The target was a DUF4440 domain-containing protein.

Target sequence: MEALKAKLIDLEECLFEPKVRGSIAELDKLLGDDFIEITAAGSQFDKQAALARLPFESPPLIQAQDYQLRMLAVDCAQLLYRATMVKAGETEASVSLRCSIWQLRNQQWQMVYHQGTYC

Starting nanobody, numbered sequentially along the chain: QWQLVESGGGLVQAGGSLRLSCTASGFTSPVNVWGWYRQTAGNEREWVAFISDDGIIGVADSVKGRFTISRDNAKNTVYLQMNSLKPEDTAVYYCAARGSGEIDASWGQGTPVTVSS

Predicted starting complex, target first:
């Protein structure tokens, strides 16, 4: 439980890194082919749209805290956390609650779902 | 900061073809990924296609089967072949590139494409 929580937090925070967000190969590895995101603004994107957007987006500053791990099945985990985000070129922070679902596939954890909700 | 220059835009009749080109200069690291976007007045830019340095390609559903992205590494150039053009493809087309060591992408100035009925 604690070792898995630490591992999934590390994988979640890899997706915050500008280097990872700029690499199609790294994103392809971390995101499942059936990945879906629902943004805090209410838009829905699939994996192809995420791969098309993240490398060309100016990376935000993201701080996450209050992580909670919930096992949904033996090979399926939910991370819940609070994110503080400052978009590039802006000074005002936004706060959101985040949900990610990670699934173990071929000995690799992949994110299959992400959702944000503004606080 | 990279400079990206698009070319090949213009006016074309529906059903026609155009090939857009975008050449990068002034870069300090290899390109990780090239992208094409388009934008109509009053709307956000929408992605059209991307190609990564190891050959992963994505093409938006609205243009699948009609548009093809390719690149020429020797010329630091990315292409967008646009076939079977429709009036709804009318937009300003932007080239983008992200280098392996860069924290931000670079964007071209855009090249207008008008498809008349």
């Amino acid at each position: 439980m604690e070792a898995l929580k630490a591992k999934l937090i590390d994988l979640e925070e890899c997706l915050f890194e500008p280097k990872v967000r700029g690499s199609i190969a790294e994103l392809d590895k971390l995101l499942g082919d059936d990945f879906i995101e629902i943004t805090a603004a209410g838009s829905q994107f699939d994996k192809q749209a995420a791969l098309a957007r993240l490398p060309f987006e100016s990376p935000p500053l993201i701080q996450a805290q209050d992580y909670q791990l919930r096992m949904l099945a033996v090979d399926c985990a939910q991370l819940l956390y609070r994110a503080t985000m400052v978009k590039a070129g802006e000074t005002e922070a936004s706060v959101s609650l985040r949900c990610s679902i990670w699934q173990l596939r071929n000995q690799q954890w992949q994110m299959v779902y992400h959702q944000g909700t503004y606080c | 900061q990279w400079q990206l220059v698009e070319s090949g835009g213009g006016l074309v009749q529906a059903g026609g073809s155009l090939r857009l080109s975008c050449t990068a200069s002034g870069f300090t690291s290899p390109v990780n990924v090239w992208g094409w976007y388009r934008q109509t007045a009053g709307n956000e830019r929408e992605w059209v296609a991307f190609i990564s340095d190891d050959g992963i390609i994505g093409v938006a559903d609205s243009v699948k089967g009609r548009f093809t992205i390719s690149r020429d590494n020797a010329k630091n150039t990315v292409y967008l072949q646009m076939n079977s053009l429709k009036p709804e493809d009318t937009a300003v087309y932007y080239c983008a590139a992200r280098g392996s060591g860069e924290i931000d992408a670079s964007w071209g100035q855009g090249t207008p494409v008008t498809v008349s009925s």

All structures and effects were computed rather than measured, with each outcome reflecting how a model rated the predicted interface.

The first mutant combined V33A in CDR1 with A105P in CDR3, and in predicted binding it improved on the starting design. The smaller Ala33 kept the valine's contacts with target Ile24 and Phe56 but lost Pro55, while Pro105 reached target Glu57 as well as Phe56. Binder Trp107 also gained a hydrogen bond to the Phe56 backbone. Neither change could be credited alone, and both entered the reference, the best design so far.

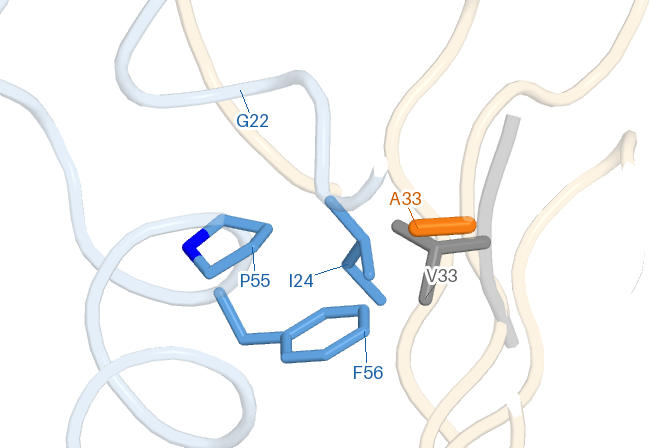
V33A is shown with the old side chain gray, the new one orange, and target Gly22, Ile24, Pro55 and Phe56 blue. Here and below, any dashes link polar atoms that lie close in one sampled model; only those that persist from model to model count as bonds in the text.

With D54V in CDR2 and A96R in CDR3, the modelled grip on the target was tighter than before. Binder residue 54 only grazed target Ala25 in either form. Arg96 lay against target Phe56, as the alanine had, but was long enough to hydrogen-bond to its backbone too. Binder Arg98 also met Phe56, while Pro105 lost its contacts and Trp107 its hydrogen bond. This mutant became the reference.

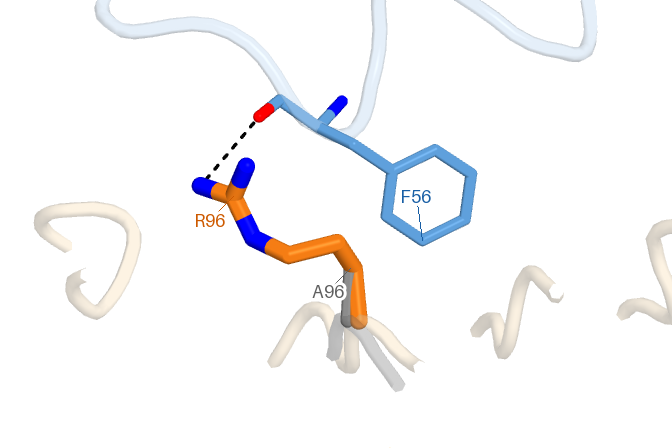
A96R is shown beside target Phe56.

Under G58R and V59Y in CDR2, predicted binding was far worse. Both original residues had only brushed target Gln48, and the mutant could not be placed reliably on the target. The larger side chains may have lacked room, and neither was kept.

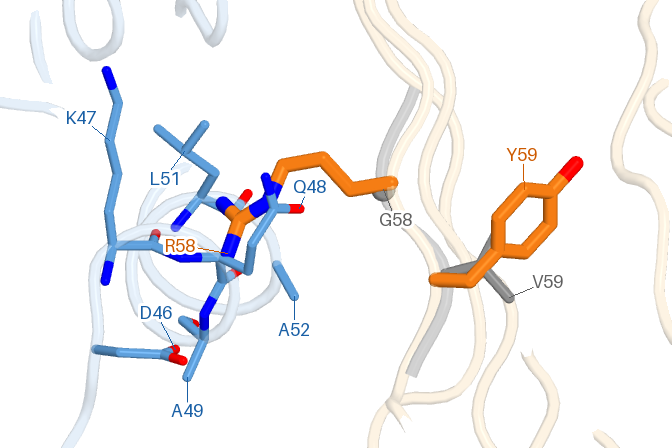
G58R and V59Y are overlaid on the earlier pose near target Gln48, Ala49, Leu51 and Ala52.

The model suggested that I56N in CDR2 with D104H in CDR3 left affinity much lower. Binder Ile56 had rested against Ile24, Ala25 and Asp28 on a target helix, whereas Asp104 had no consistent partner. No dependable complex emerged, plausibly because a polar amide was a poor substitute for isoleucine on that partly nonpolar patch.

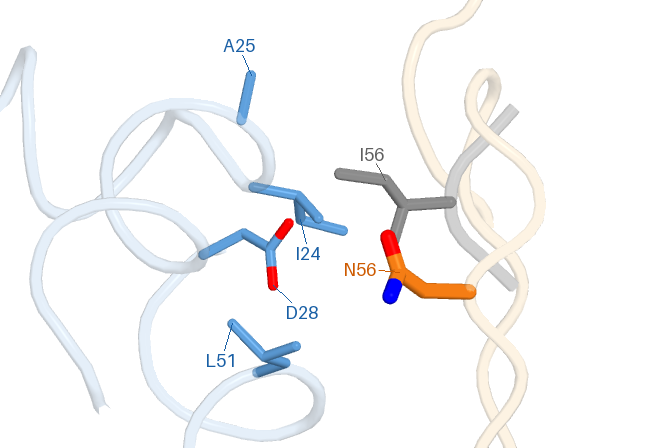
I56N is shown with target Ile24, Ala25, Asp28 and Leu51.

In computed binding, W34P in CDR1 with S52G in CDR2 was a large step backward. Binder Ser52 had touched target Ile24, Trp34 had scarcely reached target Phe56, and the mutant's placement was uncertain. Proline removes a backbone hydrogen-bond donor and here replaced a large ring, so it may have disturbed the nanobody's own fold.

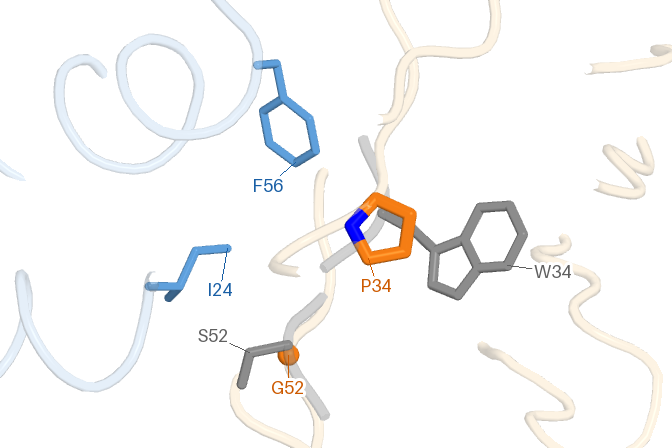
S52G and W34P are overlaid on the earlier pose near target Ile24 and Phe56.

The predicted grip of the mutant carrying I51L and D104Y was about as tight as before. Binder residue 51 remained marginal to target Ile24. Tyr104 found target Ser58 and Pro59, while binder Arg98 lost its hydrogen bond to the backbone of target Pro18. The exchange brought no clear benefit, so the reference stood.

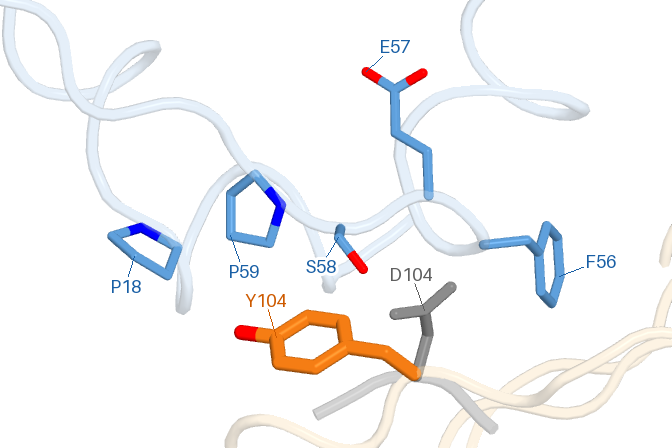
D104Y is shown with target Pro18, Phe56, Glu57, Ser58 and Pro59.

Under I56V and I57V, modelled binding was far worse. One carbon shorter, binder Val56 held target Ile24 but lost Ala25 and Asp28, although binder Val54 picked up Ala25. Binder residue 57 stayed peripheral. The bond from Arg98 to target Pro18 vanished too, but that loss had just been tolerated, making reduced helix coverage the likelier cause.

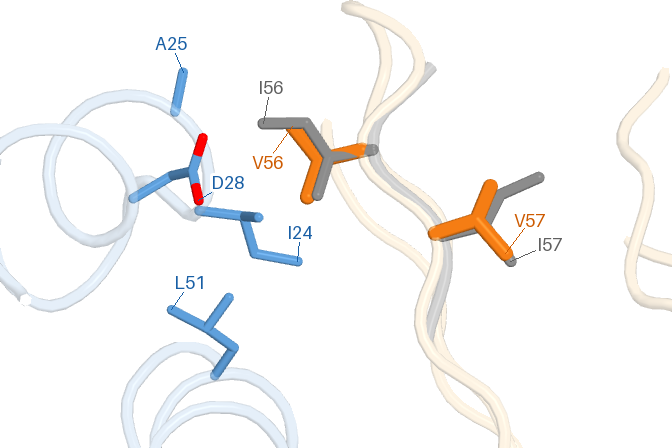
I56V and I57V are shown with target Ile24, Ala25, Asp28 and Leu51.

According to the model, A97L with D104Y left affinity roughly where it was. Binder Leu97 hardly touched target Phe56, like the alanine before it, and this time Tyr104 found no steady partner. Binder Arg98 added packing against target Pro55, but neither change was carried forward.

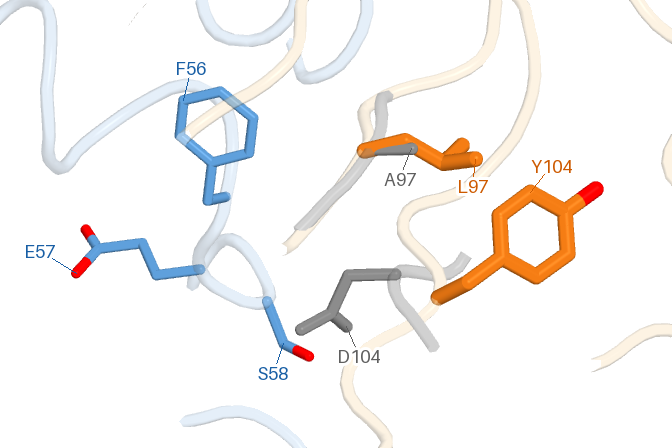
D104Y and A97L are shown with target Phe56, Glu57 and Ser58.

For predicted binding, R96N with D104G was a step back from the reference. Binder Asn96 still touched target Phe56 but no longer hydrogen-bonded to its backbone, and residue 104 remained unengaged. The lost bond, a more flexible glycine-containing loop, or both might have contributed.

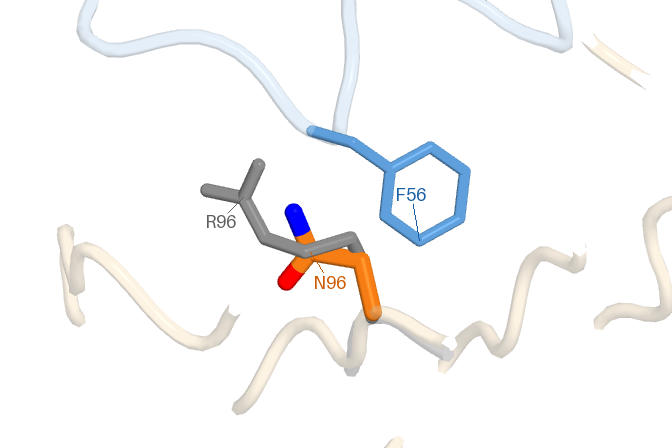
R96N is shown beside target Phe56.

The mutant with V31I in CDR1 and D104L was expected to grip more tightly than before. Binder residue 31 made no lasting contact in either form. Leu104, unlike the aspartate, settled against target Phe56 and Glu57. A nonpolar side chain probably suited an aromatic ring and an acidic neighbour better than a negative charge did. Both changes joined the reference.

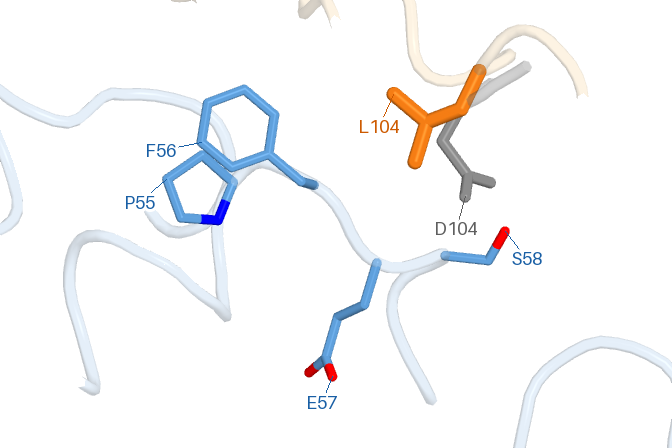
D104L is shown with target Pro55, Phe56, Glu57 and Ser58.

Under the reversions I31V and R96A, computed binding was essentially unaffected. Binder Ala96 touched target Phe56 without the backbone hydrogen bond. Binder Arg98 and Leu104 left Phe56 and engaged target Pro18 and Ser58, respectively, while Pro105 returned to it. This rearrangement may have compensated, suggesting that arginine was dispensable here. The reference kept Ile31 and Arg96.

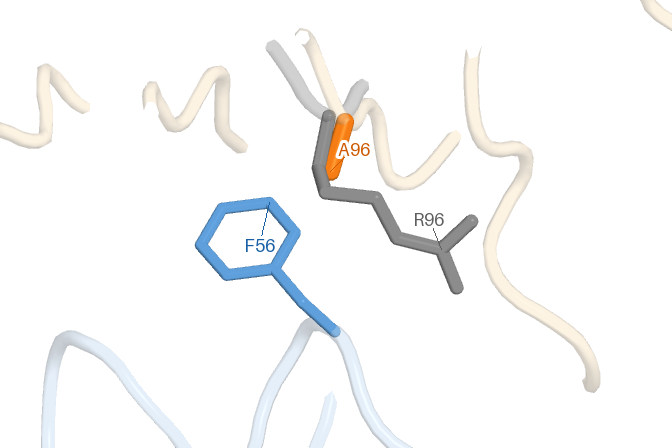
R96A is shown beside target Phe56.

The model put affinity much lower with V54M and G58Y. Binder Val54 and Gly58 had merely skimmed target Ala25 and Gln48, respectively, and the mutant had no trustworthy pose. Crowding from a large side chain at binder position 58 was again a possible cause.

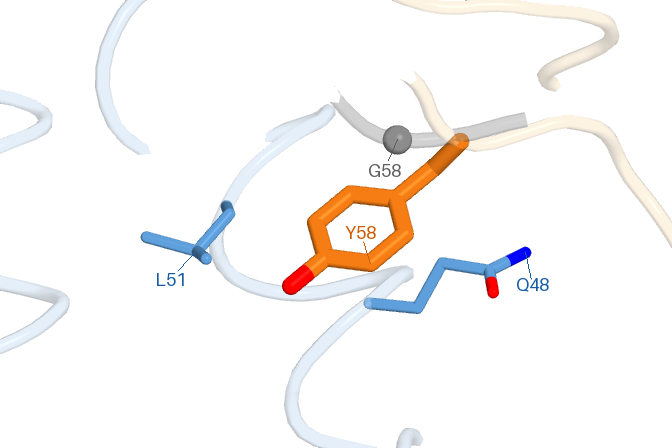
G58Y is shown with target Gln48 and Leu51.

In predicted binding, G58R with L104G fell far behind the reference. The binder lost the leucine that had covered target Phe56 and Glu57 and gained bulk near target Gln48. Either could have hurt, and no reliable complex was available to distinguish them.

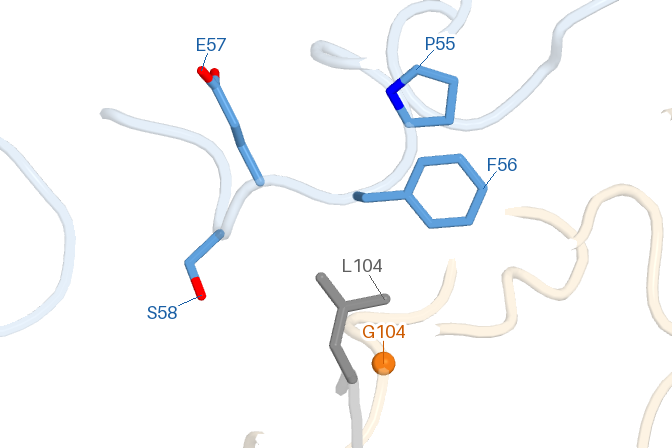
L104G is shown with target Pro55, Phe56, Glu57 and Ser58.

With S52G and R96K, the modelled grip was neither clearly tighter nor looser. Binder Gly52 largely let go of target Ile24, and Lys96 lay against target Phe56 without the hydrogen bond. The reference was unchanged, but tolerance of S52G here pointed toward W34P as the trouble in the earlier pair.

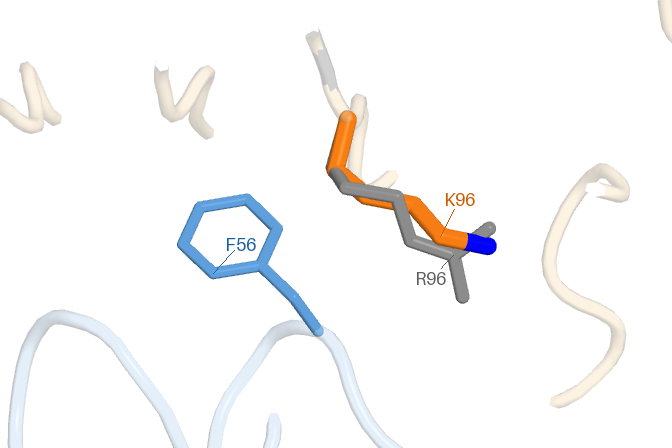
R96K is shown beside target Phe56.

Under G58L and R96A, expected binding was far worse. Binder Gly58 had sat at the edge of target Gln48 and Arg96 had held target Phe56, but the mutant could not be positioned with confidence. Since R96A had been tolerated alongside I31V, the loss of glycine was the stronger suspect.

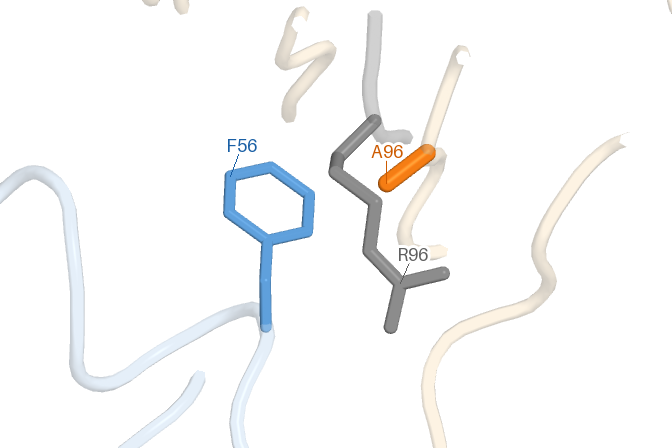
R96A is shown next to target Phe56.

The model indicated that I56D with R98Y left affinity far lower. Binder Ile56 had covered the target helix, while Arg98 had touched target Gly22 and Phe56 and hydrogen-bonded to the Pro55 backbone. No convincing pose remained. Aspartate may have been repelled by target Asp28, and tyrosine may have been unable to mimic arginine's flexible reach.

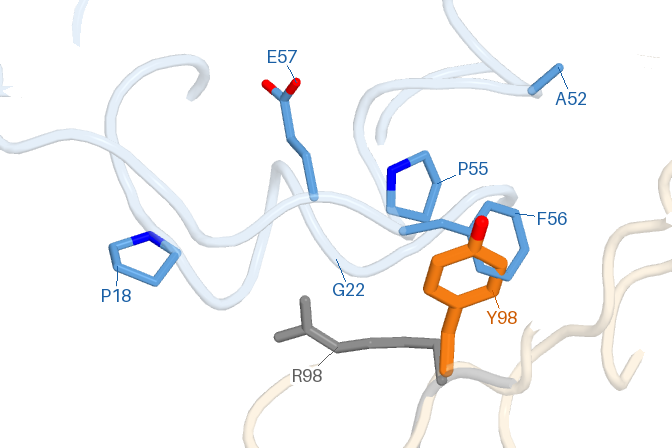
R98Y is overlaid on the earlier pose near target Pro18, Gly22, Pro55 and Phe56.

The best design overall carried V31I, V33A, D54V, A96R, D104L and A105P, and was predicted to bind far better than the start, with a confidently modelled interface.

Final sequence: QWQLVESGGGLVQAGGSLRLSCTASGFTSPINAWGWYRQTAGNEREWVAFISDVGIIGVADSVKGRFTISRDNAKNTVYLQMNSLKPEDTAVYYCRARGSGEILPSWGQGTPVTVSS

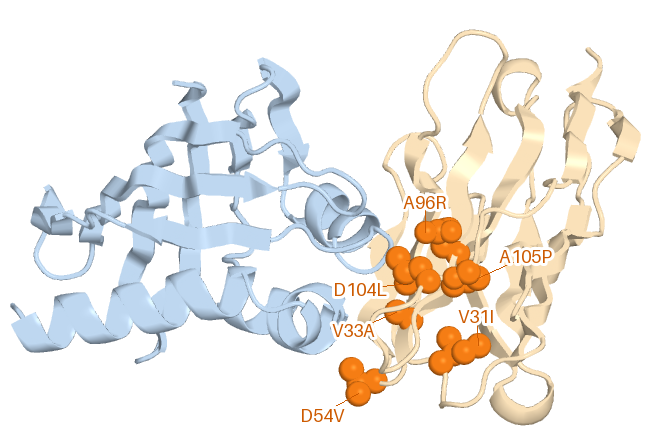
The final complex shows the target in pale blue and the binder in pale orange, with side chains that differ from the start as orange spheres.

Taken together, the predictions favored a binder that surrounded the target's loop residue Phe56 and covered the neighbouring helices. Around Phe56, the binder placed a small Ala33, an aromatic Tyr37, a nonpolar Leu104, and Arg96 and Arg98, which hydrogen-bonded to the loop's backbone. Position 96 also accepted lysine or alanine in mutants carrying Leu104. On the helices, the binder's aromatic Trp47 and Phe50 covered the surface around target Gln48 and Ala52, and Tyr37 bonded to the Ala52 backbone, though these three were never varied. Binder Ile56 spanned target Ile24, Ala25 and Asp28.

The predictions also favored keeping isoleucine at binder position 56 and glycine at 58. The changes to avoid appeared to be shorter or polar residues at 56, bulk at 58, proline at 34 and possibly tyrosine at 98, although each was tested only alongside a second change.